# Shaping a helical minibinder against a Bacillota toxin

An exposed leucine on the target's first helix lies at the heart of this binding site, with glutamines and charged residues nearby. The target is the toxin component of a toxin-antitoxin system from Bacillota, possibly a single domain of it, and the binder is a 73-residue miniprotein with three helices.

Target sequence: MLTDLFLAQLKQWAAEDPEITALLVVGSYARGTNKADSDLDLVILTSRKADMVKGPSFVARFGDVERQQTEEYGACTSVRAWYRDGREIEFGLVEPSWASVPLDSGTHRVLSDGYLVLADKEGLFTDLKL

Starting binder: NEEEAEREAVEELAAVYLDLAPLDEEARRFANRVMNEAIAALRGKSAAERVRILREKAAEMREQEREFRARRQ

Predicted starting complex, target first:
Amino acid sequence: MLTDLFLAQLKQWAAEDPEITALLVVGSYARGTNKADSDLDLVILTSRKADMVKGPSFVARFGDVERQQTEEYGACTSVRAWYRDGREIEFGLVEPSWASVPLDSGTHRVLSDGYLVLADKEGLFTDLKL
Amino acid sequence: NEEEAEREAVEELAAVYLDLAPLDEEARRFANRVMNEAIAALRGKSAAERVRILREKAAEMREQEREFRARRQ
């Protein structure tokens, strides 16, 4: 139920920002296997990944940030935020080519583990075969 | 029942948020602030208290939406 409010914020964020191409929920929340203390894992397909990584002020949009940490995972740059209200959210930033077909093995694995599409301005996931 | 009331209250707050936030930058900032306040306030509350908070926040957004729309005319 609280997640549904956050999903509304994510949909609006994607709609506002013309450089967000798509936005996904992945991990345990996408599978419906999440627990109360599970982090929320997102993938944001964006043409301005470098700017967002350099100035990750977007995390403050969703609440008061207690701590954040940036990690590189190949094509994905993870910005993980811990909010004062106890939420832990991972913002996985990728270029739109991350979803280019044929999918590389990393992308294929992430998507095969389960995903939900919150925004997809170019239809990248409409007919995607895994 | 309380579960259905909460579901409806969540849907209403999300709906008014999505109606208000696109109007302009000021509306967006206001809607985001109220939504963040709601999410923070709901943690650790009973179902009845969560419904009350959700309805109050939705009402706040609706009132401000009317004001923002009036200024755009």

All structures and binding outcomes here come from computation, not experiment. Each variant is made from the best design so far, called the template, and is compared with it.

## Around the target's first helix and Asp85

Binder Ala40 grazes target Asp85, and binder Leu54 grazes target Leu5. Is Ala40 to Asn with Leu54 to Gly an upgrade over the template for binding?

Prediction: No, it's a downgrade. Asn40 still only grazes Asp85, Gly54 makes no lasting contact, and binder Ile39 loses target Arg87. Glycine may loosen the third helix, but the effects of the two replacements cannot be separated.

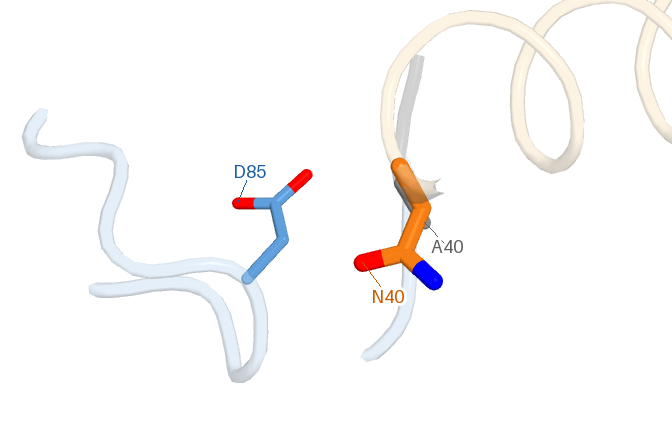
Ala40 to Asn beside target Asp85, with the old side chain gray, the new one orange and the target blue. These views use one predicted model apiece and draw its polar contacts as dashes; the discussion ignores those that don't recur across predictions.

On the binder's first helix, Glu6 rests against target Met1, while Tyr17 lies across target Ala8, Gln9 and Gln12. Gain, loss or no change from Glu6 to Leu with Tyr17 to Ala?

Prediction: A large loss. The variant has no reliable placement on the target. Removing the broad tyrosine ring is a plausible cause, though position 6 may contribute.

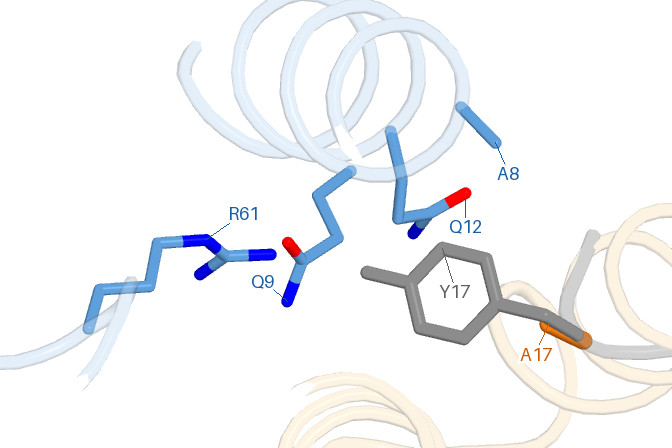
Tyr17 to Ala, overlaid on the template's pose, with target Ala8, Gln9, Gln12 and Arg61.

Ile39, on the binder's second helix, sits against target Leu5 and Arg87. Would Ile39 to Leu be a step backward for this binder?

Prediction: Yes, binding worsens. Leu39 keeps Leu5 but loses Arg87, and a new contact between binder Ala40 and target Asp85 does not compensate. The two side chains are equal in size, so isoleucine's branching near the backbone probably fits better.

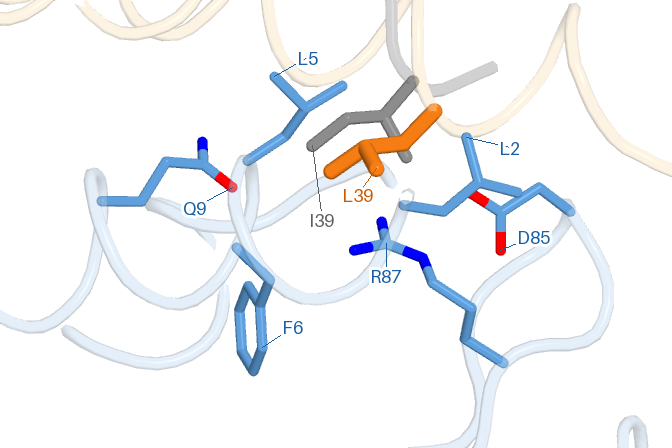
Ile39 to Leu among target Leu2, Leu5, Phe6, Gln9, Asp85 and Arg87.

Leu18, on the binder's first helix, touches target Ala8. Would the Leu18 to Gln variant bind the target weaker than the template, or stronger?

Prediction: Probably neither; roughly equal. Gln18 only brushes Ala8, which suggests that this hydrophobic contact contributes little. The starting design remains the template.

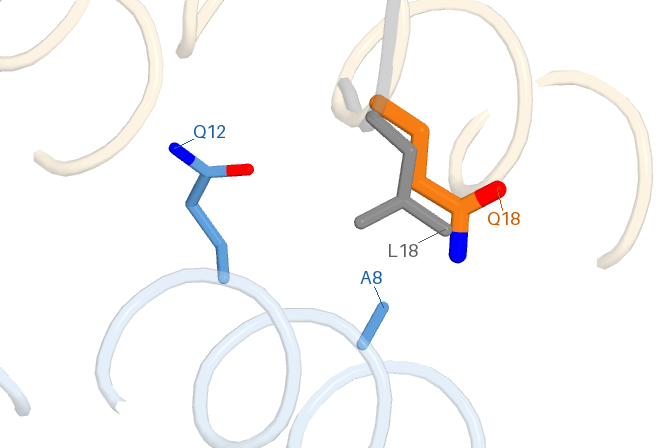
Leu18 to Gln near target Ala8 and Gln12.

## The polar patch at target Gln9, Glu16 and Arg61

Arg28, on the binder's second helix, forms a salt bridge with target Glu16 but lies near the positive charge of target Arg61. Is Arg28 to Gln an upgrade for binding?

Prediction: Yes, it's an upgrade, and it becomes the template. Gln28 touches Glu16 without the salt bridge, and binder Asn32 gains hydrogen bonds to target Gln9 and the Arg61 backbone. These bonds and the relief from repulsion apparently outweigh the lost charge pair.

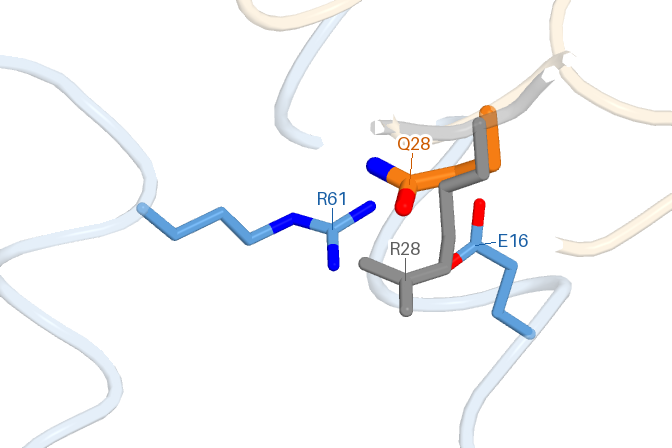
Arg28 to Gln with target Glu16 and Arg61.

Binder Asn32, one turn along, now bonds to target Gln9 and the Arg61 backbone. Gain, loss or no change from Asn32 to Glu?

Prediction: Essentially no change, so the template keeps Asn32. Glu32 holds the bond to Gln9 and trades the backbone bond for a salt bridge with Arg61. It also approaches the negative target Glu16, so benefits and costs may cancel.

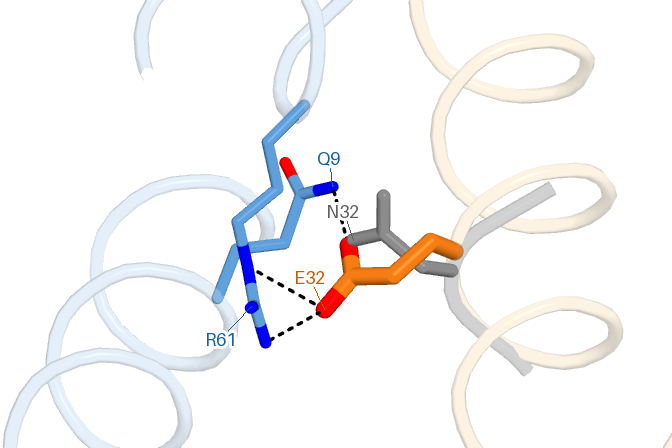
Asn32 to Glu with target Gln9 and Arg61.

Binder Asn36 hydrogen-bonds to target Gln9 and the Arg61 backbone and rests on Phe62, while binder Glu6 now only skims target Met1. Would Glu6 to Asn with Asn36 to Phe be a step backward?

Prediction: Yes, binding worsens sharply. No convincing bound arrangement emerges. A bulky phenyl ring cannot supply asparagine's hydrogen bonds, which may explain the loss, although the replacement at position 6 could also be responsible.

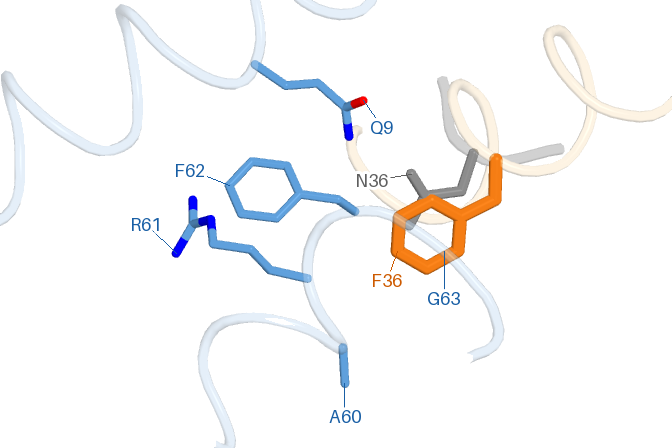
Asn36 to Phe with target Gln9, Ala60, Arg61, Phe62 and Gly63.

## The binder's first helix and its neighbour

Ala14, on the binder's first helix, just reaches target Asp4, Leu5 and Ala8, and Gln28, on the second, touches target Glu16. Would a variant with Ala14 to Ile and Gln28 to Met bind weaker than the template, or stronger?

Prediction: Stronger, most likely, and both replacements enter the template. Ile14 settles against all three residues, and Met28 lies against target Arg61. Binder Asn36 and Ile39 pick up target Gly63 and Phe6 respectively, while binder Val10, Leu18 and Pro22 lose some contact. Better filling of the space beside Leu5 is a reasonable explanation, but neither replacement can take the credit alone.

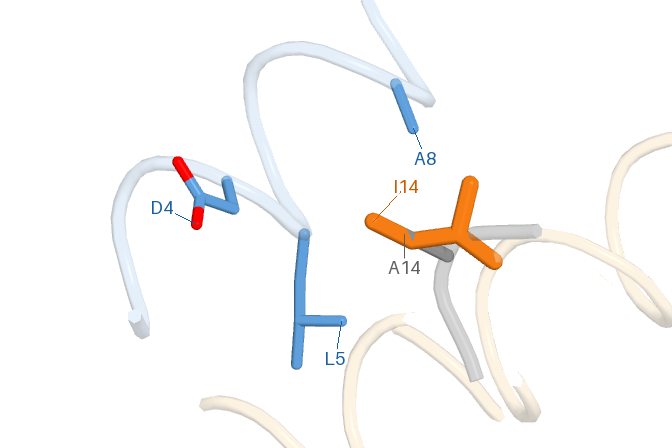
Ala14 to Ile with target Asp4, Leu5 and Ala8.

Binder Ile14 now covers target Asp4, Leu5 and Ala8. Gain, loss or no change from Ile14 to Phe?

Prediction: A large loss. The binder can no longer be placed with confidence. The space between binder and target probably has room for isoleucine but not for a rigid aromatic ring.

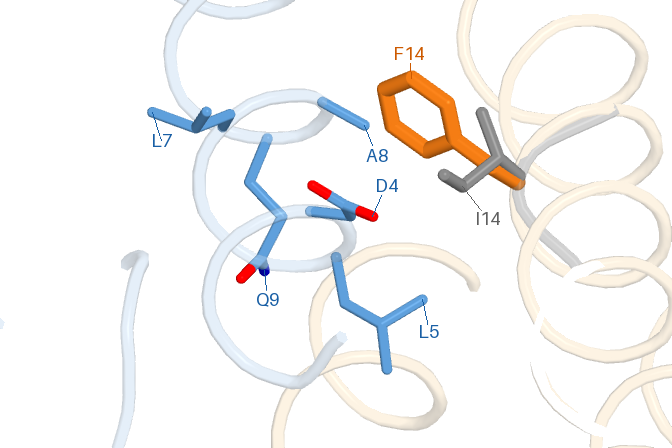
Ile14 to Phe, overlaid on the template's pose, with target Asp4, Leu5, Leu7, Ala8 and Gln9.

Binder Glu6 makes only glancing contact with target Met1. Would Glu6 to Gln set this binder back?

Prediction: Yes, binding worsens greatly. The binder adopts a different pose, in which Gln6 has no consistent partner on the target. The negative charge may matter, but the contacts do not explain so large an effect.

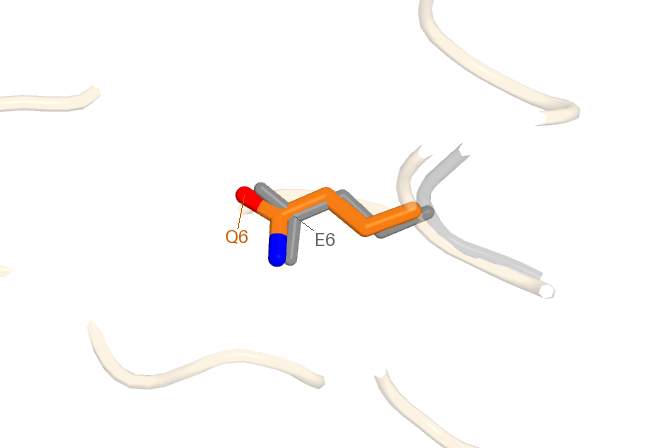
Glu6 to Gln, with the template overlaid on the new pose and no target residue near enough to draw.

Binder Leu13 presses on target Leu5. Binder Asn36 bonds to target Gln9 and the Arg61 backbone and touches Phe62 and Gly63. Is Leu13 to Ile with Asn36 to Glu an upgrade over the template?

Prediction: No, it's a severe downgrade. Ile13 keeps Leu5, but binder Ile14 loses it. Glu36 retains only Gly63 of the old partners and bonds to the backbone of target Asp64, close to that residue's negative charge. Lost hydrogen bonds, repulsion and looser packing may all contribute.

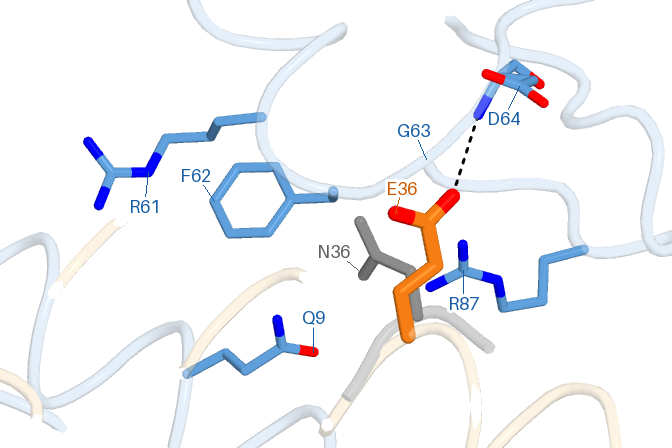
Asn36 to Glu with target Gln9, Arg61, Phe62, Gly63, Asp64 and Arg87.

In the template, Glu6 skims target Met1 and Leu13 meets target Leu5. Gain, loss or no change from Glu6 to Gly with Leu13 to Phe?

Prediction: A large loss. The binder sits differently, with Phe13 against target Leu116 and Gly6 making no stable contact. Glycine removes the charge and may destabilize the helix, but the ring's share in the result is unclear.

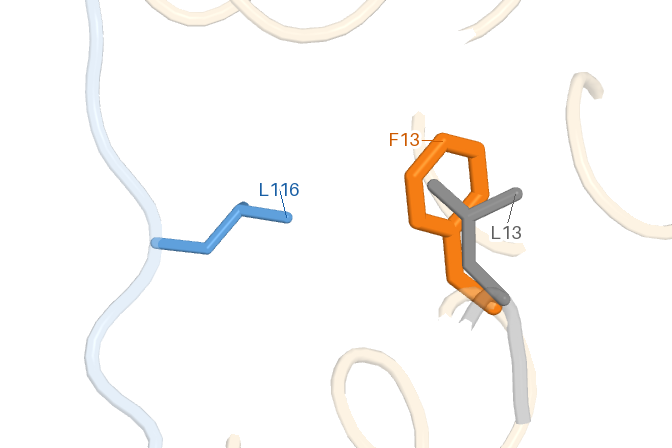
Leu13 to Phe near target Leu116, with the template overlaid on the new pose.

On the binder's second helix, Asn32 still hydrogen-bonds to target Gln9. Would the Asn32 to Leu variant bind weaker than the template, or stronger?

Prediction: Much weaker, most likely. No dependable complex emerges. Asparagine and the tolerated glutamate both bond to Gln9, whereas leucine's side chain cannot, so this position appears to need a polar group.

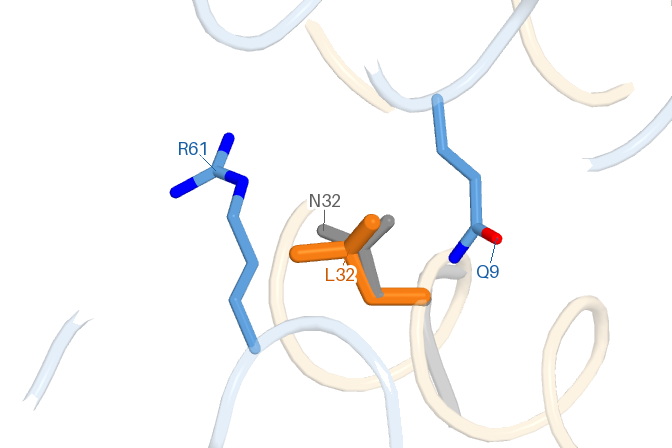
Asn32 to Leu, overlaid on the template's pose, with target Gln9 and Arg61.

## From the target's N-terminus to Gln12

Binder Glu6 lightly touches target Met1, and binder Leu13 lies on target Leu5. Would Glu6 to Leu with Leu13 to Phe be a step backward?

Prediction: Yes, binding worsens. Leu6 rests on Met1 and Phe13 on Leu5, so the contacts offer no clear cause. The loss is milder than when Gly6 accompanies Phe13, perhaps because leucine supports the helix and reaches Met1.

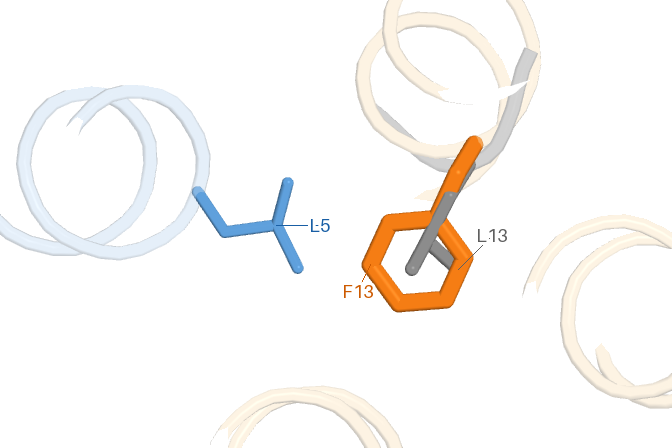
Leu13 to Phe beside target Leu5.

Leu42, at the end of the binder's second helix, leans on target Leu2. Is Leu42 to Ala an upgrade for binding?

Prediction: Yes, it's an upgrade, and Ala42 joins the template. Alanine still touches Leu2, which now also meets Arg50 and Leu54 of the binder's third helix, and binder Arg43 gains target Arg87. The smaller side chain probably lets this end of the binder close around Leu2.

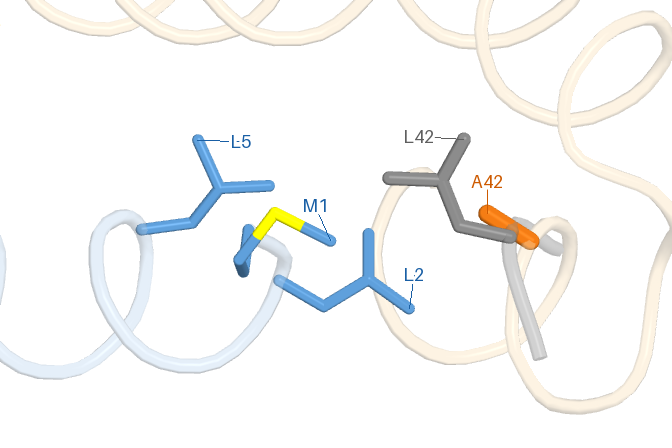
Leu42 to Ala with target Met1, Leu2 and Leu5.

Binder Tyr17 covers target Gln9 and Gln12, while binder Asn36 bonds to target Gln9 and the Arg61 backbone beside Phe62 and Gly63. Gain, loss or no change from Tyr17 to Arg with Asn36 to Pro?

Prediction: A large loss. The variant finds no trustworthy position on the target. Proline lacks asparagine's hydrogen-bonding side chain and tends to break helices, and arginine lacks tyrosine's ring, so either could be to blame.

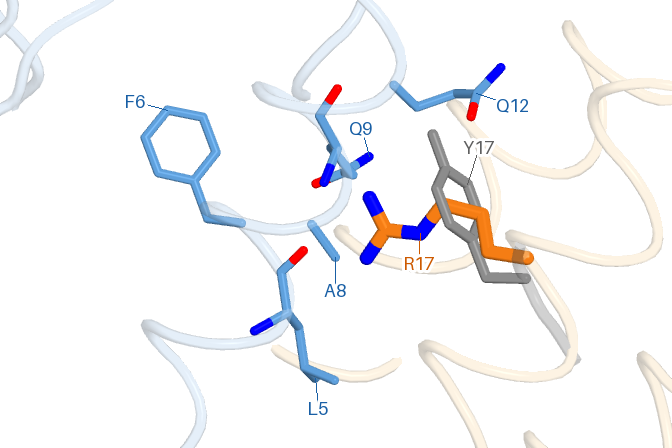
Tyr17 to Arg, overlaid on the template's pose, with target Leu5, Phe6, Ala8, Gln9 and Gln12.

## The whole interface

The best design carries Ala14 to Ile, Arg28 to Met (by way of Gln) and Leu42 to Ala. It is predicted to bind far better than the starting design, with a confidently modelled interface.

Final binder: NEEEAEREAVEELIAVYLDLAPLDEEAMRFANRVMNEAIAAARGKSAAERVRILREKAAEMREQEREFRARRQ

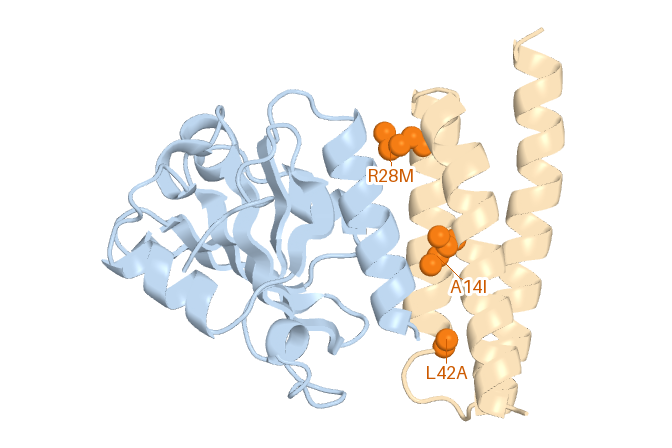
The final complex, with the target pale blue, the binder pale orange and side chains that differ from the start as orange spheres.

The predictions favor a close-fitting hydrophobic surface around target Leu5, built from binder Leu13, Ile14, Met35 and Ile39. Size and shape both count: isoleucine does better than phenylalanine at 14 or leucine at 39, while a small residue at 42 seems to let the third helix reach target Leu2.

Around target Gln9, they favor a hydrogen-bonding side chain at binder position 32 and keeping Asn36 and Tyr17, although the evidence for those two comes only from paired replacements. Position 28 does better with a neutral side chain than with arginine near target Arg61, and position 18 accepts leucine or glutamine. Binder Glu6 is best retained despite its modest contact. The predictions discourage aromatic rings at 13, 14 and 36 and glycine or proline within the helices, though of these only Phe14 is tested alone.